A tryptophan on one of the target's helices marked the edge of this binding site, its broad indole ring lying against a loop of the binder. The target was an OmpR/PhoB-type domain-containing protein from the Rhizobium/Agrobacterium group, and the binder was a nanobody. Every structure here was computed, and every effect on binding is an estimate that no experiment has checked.

The target sequence was: MKKSITPAPVFLKFTGYMIQDFEMFESLDGVLLLGLYHLTKKERNELNTFLASLLRSDISDRLIGDLWNTSNAEFGAEGKGIRWLLNRTVELIEGDDGTDGYYLRRS

The nanobody started as: QVQLQESGGGLVQPGGSLRLSCAASGFTFSTYEMRWYRQAPGEEREFVAFINPDGSLTNYADSVKGRFTISRDNGKNTLYLQMNSLKPEDTAVYFCVAVDRRLVQSWGQGTQVTVSS

Structure prediction before any mutation:
């Protein structure tokens, strides 16, 4: 079991767009998409690789929360909530998001 | 189609508490982000709180942090807002809002909350 996680550089770039102005963003998907739209296709693939590998592991909610709360994100949350966000991010990148990939189109 | 019906509003003294409910139907409630907004007379609608589909992630407008708690019961298709330490400034119509995967917001009819001495 890992004691700490070294974030991929693209994860730090992505979380820099996780701003706390929830009134401006009318949905959680909107905030995630803000970050994803600022990444290149290559960066989205790198982010997906990092997140998918992390989420398939036995990583605890505590370690996931620690990863997020030491990232560039402006808001914090408990590990269960962050796990949900990261899983949702993977779904959006991969197009398994309930819209058949409408927002990002896989390639 | 999304149907949302708020209840639990009323008249309460400053410092009092109310619990709002929002009954949801016509959609798979457990897959929707839910929000509370409010609107005072002559003002624009104001964000109050959100909760993600499984309830693991919540957040609040600064003006209500520490006093309001958003929650959901996916087994009963119901969203809640527990409002404590109410102030006259909390007087507004409170709206339940569902956000679908296409980012479309669906709004309830609202319930009136009045806080006055």
């Amino acid at each position: 079991m890992k004691k700490s996680i070294t974030p991929a550089p693209v994860f730090l770039k992505f979380t820099g767009y996780m701003i706390q102005d929830f009134e401006m963003f009318e949905s959680l998907d909107g905030v995630l998409l803000l970050g994803l739209y600022h990444l290149t296709k290559k960066e989205r693939n790198e982010l997906n690789t990092f997140l998918a590998s992390l989420l398939r592991s036995d990583i605890s909610d505590r370690l996931i929360g620690d990863l997020w709360n030491t990232s560039n994100a402006e808001f914090g949350a408990e590990g269960k909530g962050i796990r949900w966000l990261l899983n949702r991010t993977v779904e959006l990148i991969e197009g398994d998001d309930g819209t058949d990939g409408y927002y990002l189109r896989r390639s | 189609q999304v149907q949302l019906q708020e209840s639990g509003g009323g008249l309460v003294q400053p410092g009092g508490s109310l619990r709002l409910s929002c009954a949801a139907s016509g959609f798979t409630f457990s897959t929707y982000e839910m929000r509370w907004y409010r609107q005072a007379p002559g003002e624009e609608r104001e964000f109050v709180a959100f909760i993600n589909p499984d309830g693991s992630l919540t957040n609040y407008a600064d003006s209500v942090k520490g006093r309001f708690t958003i929650s959901r019961d996916n087994g009963k298709n119901t969203l809640y807002l527990q409002m404590n330490s109410l102030k006259p400034e909390d007087t507004a119509v409170y709206f339940c809002v569902a956000v679908d995967r296409r980012l479309v917001q669906s709004w309830g009819q609202g319930t009136q909350v009045t806080v006055s001495s």

Numbering ran sequentially along each chain, without an antibody scheme. That tryptophan was the target's W84, met by the binder's CDR2. CDR1 lay along target residues F22 to L28, and CDR3 reached the target's E26, G98 and Y103. Each trial made substitutions in the best design so far and was compared with it.

We begin with E33P and R102K, given which predicted binding dropped sharply. In CDR1, E33 had rested on the target's S27 and L28 and hydrogen-bonded to the L28 backbone, while R102 in CDR3 had a backbone hydrogen bond with target Y103. The variant yielded no reliable complex. Proline constrains a loop and cannot donate a backbone hydrogen bond, which made it a suspect, but the pair could not be separated.

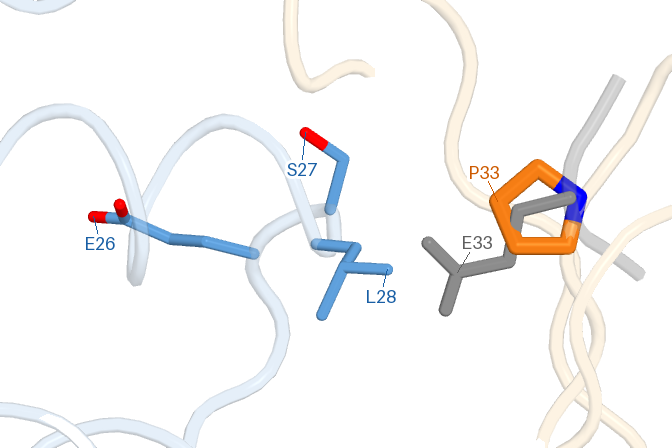
E33P beside target E26, S27 and L28, with the old side chain in gray, the new one in orange and target residues in blue. Dashes in these pictures mark polar contacts in a single prediction; the text follows the consensus of the predictions, so the two can differ.

Trial 2 put N52G and S56T into CDR2, a probable impairment, and a large one. N52 had leaned on the target's W84 and S56 on its K80, and the variant could not be placed with confidence. Glycine removed a side chain and threonine added a branch, and either might have unsettled the loop.

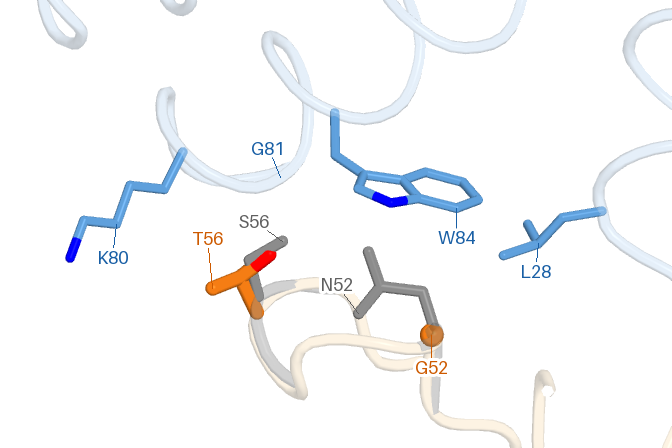
N52G and S56T, laid onto the earlier pose, near target L28, K80, G81 and W84.

N52S alone, in trial 3, was probably a neutral change. Serine touched the target's W84 just as asparagine had, while the binder's D54 also met that ring and its V99 met target S27. A smaller polar residue apparently sufficed, but the extra contacts brought no clear benefit, so asparagine stayed.

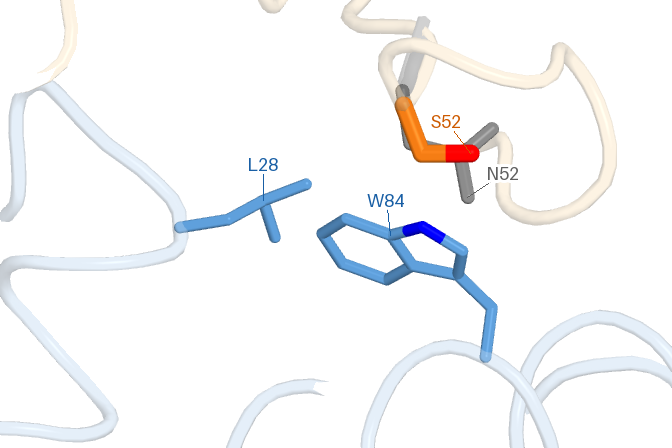
N52S with target L28 and W84.

With N52T included, in trial 4, the binder was expected to fall far short of the best design so far. No dependable pose emerged to show what became of the contact with target W84. Threonine is only a methyl group larger than serine, so the branch next to the backbone may have been the difficulty.

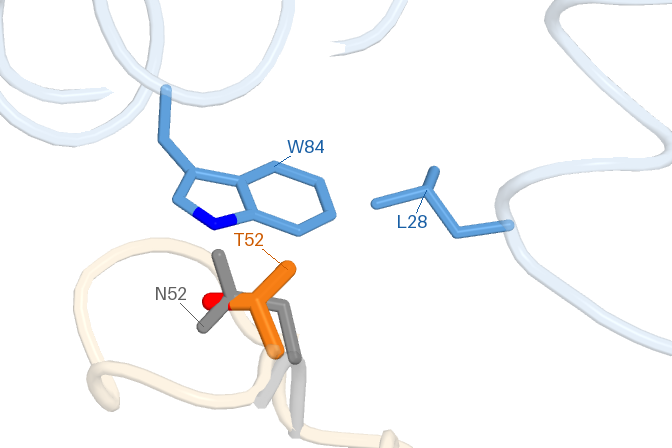
N52T with target L28 and W84.

Trial 5 combined R35Y and R101E, which, put simply, were predicted to make the binder stick far less tightly. R35 in CDR1 had hydrogen-bonded to the backbone of target F22 and F25 and lain against E26, while R101 in CDR3 had touched target G98. The variant's placement was uncertain. Tyrosine could hardly copy arginine's hydrogen bonding, though the charge reversal in CDR3 might also have mattered.

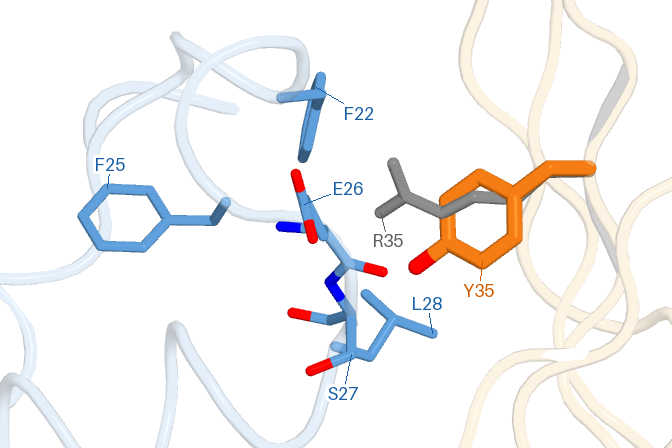
R35Y, laid onto the earlier pose, beside target F22, F25, E26, S27 and L28.

Given S56H, in trial 6, computed binding dropped. Histidine kept serine's contact with the target's K80, and the binder's D54 reached W84, but R35 lost its hydrogen bond to the target's F22 backbone. The larger ring may have nudged the binder out of position, although the contacts did not establish a cause.

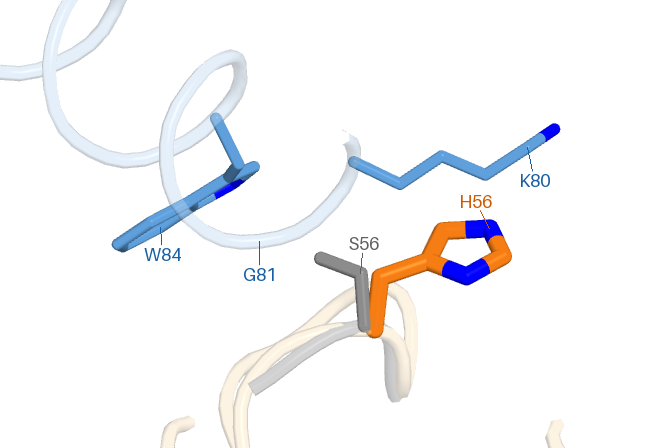
S56H near target K80, G81 and W84.

Trial 7 was N52F, a probable and severe impairment on this target. You might imagine phenylalanine stacking on the target's W84, where asparagine had rested, but no convincing complex formed. There may have been too little room for a second ring.

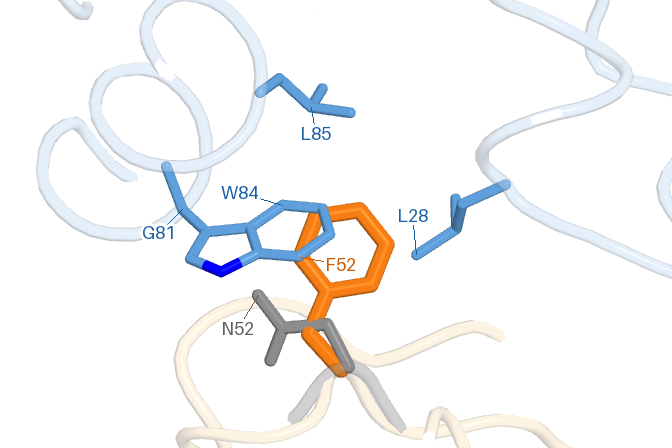
N52F, laid onto the earlier pose, among target L28, G81, W84 and L85.

R35D, in trial 8, probably made a much worse binder. The modeling found no settled arrangement for it. Aspartate is short and cannot donate the hydrogen bonds that arginine gave the target's F22 and F25 backbone, and it would bring negative charge toward the target's E26.

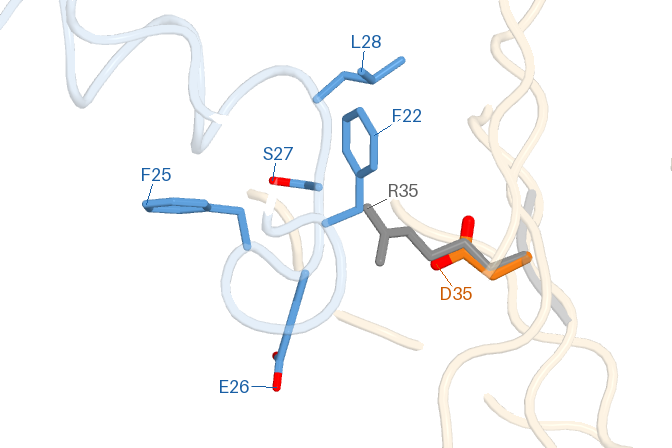
R35D, laid onto the earlier pose, facing target F22, F25, E26, S27 and L28.

As long as it carried N52K, the substitution in trial 9, the binder was predicted to trail the best design so far badly. Lysine can lie along an aromatic ring, yet replacing the asparagine beside target W84 left no trustworthy pose. With serine tolerated and threonine, phenylalanine and lysine all costly, the position seemed to need something compact and unbranched next to the backbone.

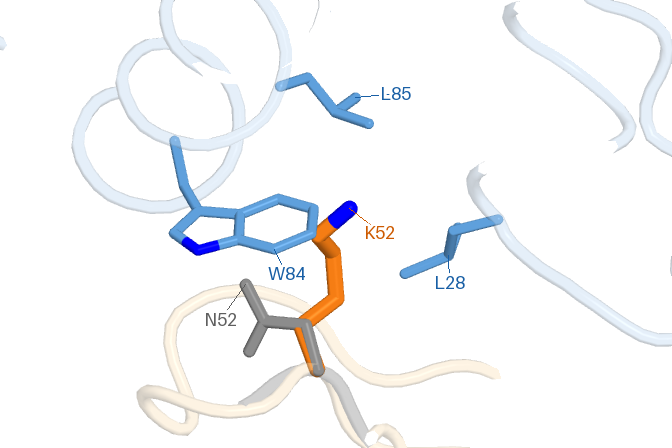
N52K, laid onto the earlier pose, near target L28, W84 and L85.

In plain terms, R35L in trial 10 greatly loosened the binder's predicted grip. Again the complex was uncertain. Leucine carries no charge, so repulsion alone could not explain the results here. What leucine, aspartate and tyrosine all lacked was arginine's long, positive, hydrogen-bond-donating side chain, which plausibly suited the target's backbone carbonyls and acidic E26.

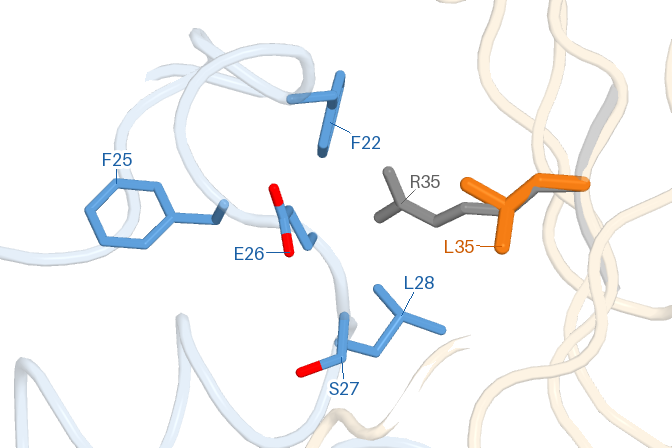
R35L, laid onto the earlier pose, alongside target F22, F25, E26, S27 and L28.

Given F50V, in trial 11, predicted binding rose. In CDR2, phenylalanine had contacted the target's F22 and L28, whereas valine touched only L28. The binder's R35 gained contact with target S27 and gave up its hydrogen bond to F22, and Q105 no longer pressed against target E26. A smaller hydrophobic residue may have let the surfaces settle together more comfortably, and R35's bond to F22 was evidently dispensable. This became the best design so far, and V50 was carried forward.

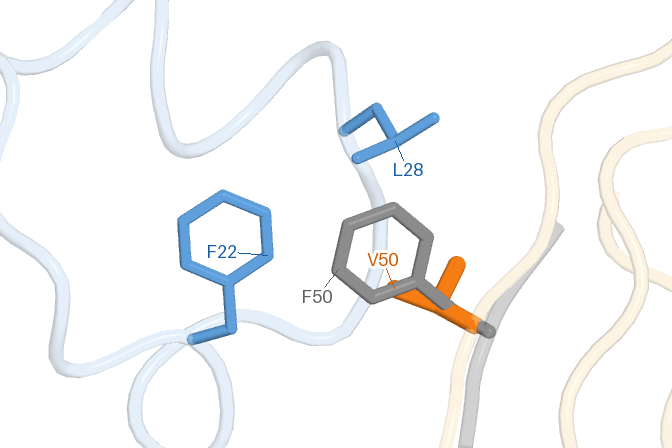
F50V beside target F22 and L28.

Trial 12, R102H in CDR3, was a probable wash. Arginine's backbone hydrogen bond with target Y103 gave way to a contact between histidine and target T99. The binder's V99 also met target S27, and its R101 met target R88. These exchanges seemed to balance, and R102 was retained.

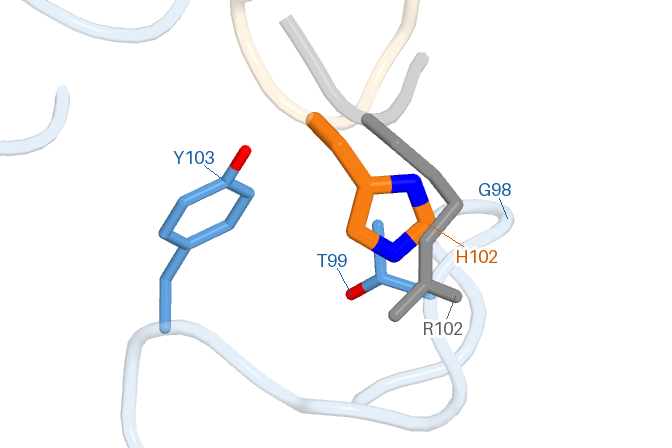
R102H near target G98, T99 and Y103.

S56N with N59T, in trial 13, probably gave a far weaker binder. N56 kept the contact with target K80 and added G81, and the binder's D54 reached W84. T59 still touched target F22, but lacked the hydrogen bond that N59 made to target Q20 in the best design so far. That loss could have mattered, as could extra bulk at position 56, and the trial did not distinguish them.

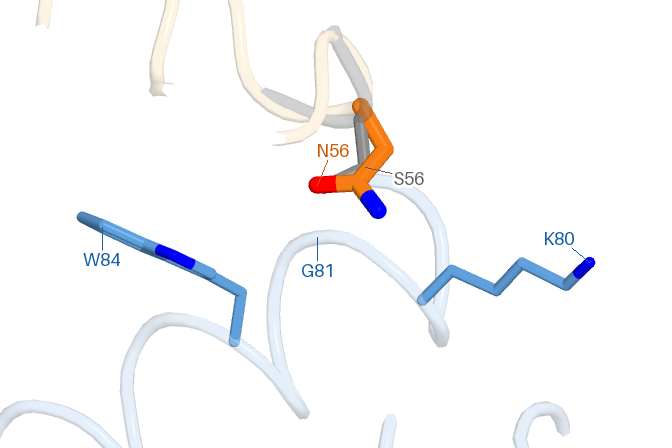
S56N next to target K80, G81 and W84.

With S56P and L57N included, in trial 14, the binder was expected to underperform the best design so far by a wide margin. S56 had touched target K80, and L57 had nestled against target L28, G81 and L85. No credible pose remained. Proline may have distorted CDR2, or asparagine may have been too polar for that hydrophobic patch, or both.

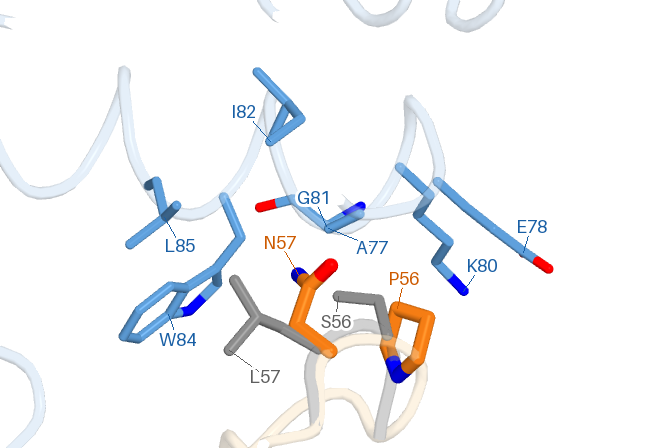
S56P and L57N, laid onto the earlier pose, near target A77, E78, K80, G81, I82, W84 and L85.

Simply put, L57M in trial 15 made the binder stick less tightly in the prediction. Methionine kept the contact with target L85 but traded L28 and G81 for F22 and F75. Hydrophobicity alone was apparently not enough, and leucine's branched shape may have fitted this patch better than a long, flexible chain.

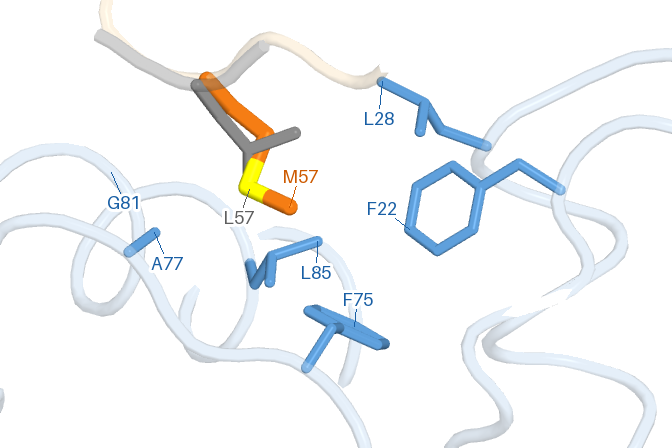
L57M among target F22, L28, F75, A77, G81 and L85.

Given V99I and L103G, both in CDR3, computed binding rose strongly in trial 16. V99 had only grazed the target's E26 and S27, whereas the larger isoleucine rested on S27. The binder's L103 had leaned on the target's Y103, and glycine made a backbone hydrogen bond with it instead. The binder's R102 also gained contact with target T99. Isoleucine may have filled a gap while glycine let the loop draw closer, but neither was tested alone. Both were kept.

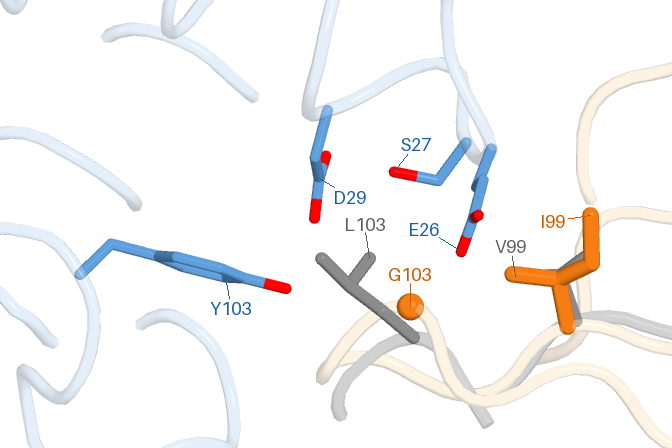
V99I and L103G with target E26, S27, D29 and Y103.

That design, carrying F50V, V99I and L103G, was the best overall, with a confidently modeled interface and far better predicted binding than the start.

Its sequence was: QVQLQESGGGLVQPGGSLRLSCAASGFTFSTYEMRWYRQAPGEEREFVAVINPDGSLTNYADSVKGRFTISRDNGKNTLYLQMNSLKPEDTAVYFCVAIDRRGVQSWGQGTQVTVSS

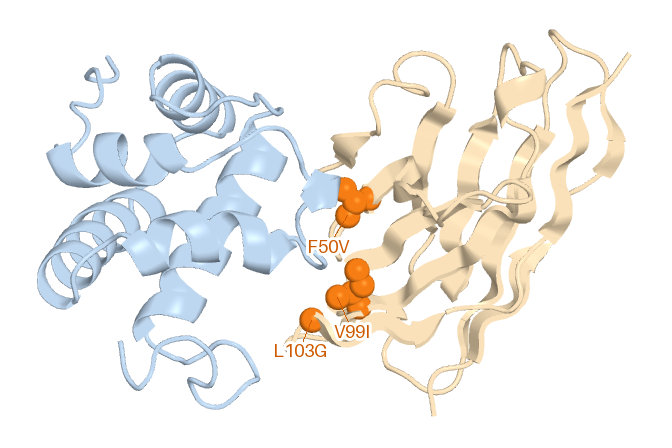
The whole final complex, with the target in pale blue, the binder in pale orange and the side chains that differ from the start as orange spheres.

So what did this target want? In the binder's CDR1, the predictions favored arginine at 35, bonding to the target's F25 backbone beside E26. E33 stayed against target S27 and L28, though it was never changed alone. In CDR2, they favored valine over phenylalanine at 50 against target L28, asparagine or serine at 52 against W84, a small serine at 56 beside K80, and leucine at 57 against L28 and L85. N59 supplied a hydrogen bond to target Q20, whose value was not isolated.

In CDR3, they favored isoleucine at 99 together with glycine at 103, with the backbone of binder residues 101 to 103 hydrogen-bonding to target Y103. Position 102 accepted arginine or histidine, and the binder's R101 remained near the like-charged target R88, a possible liability. The predictions argued against replacing R35, against bulk or early branching at 52, against histidine at 56 and methionine at 57, and against assuming that more contacts meant a better fit.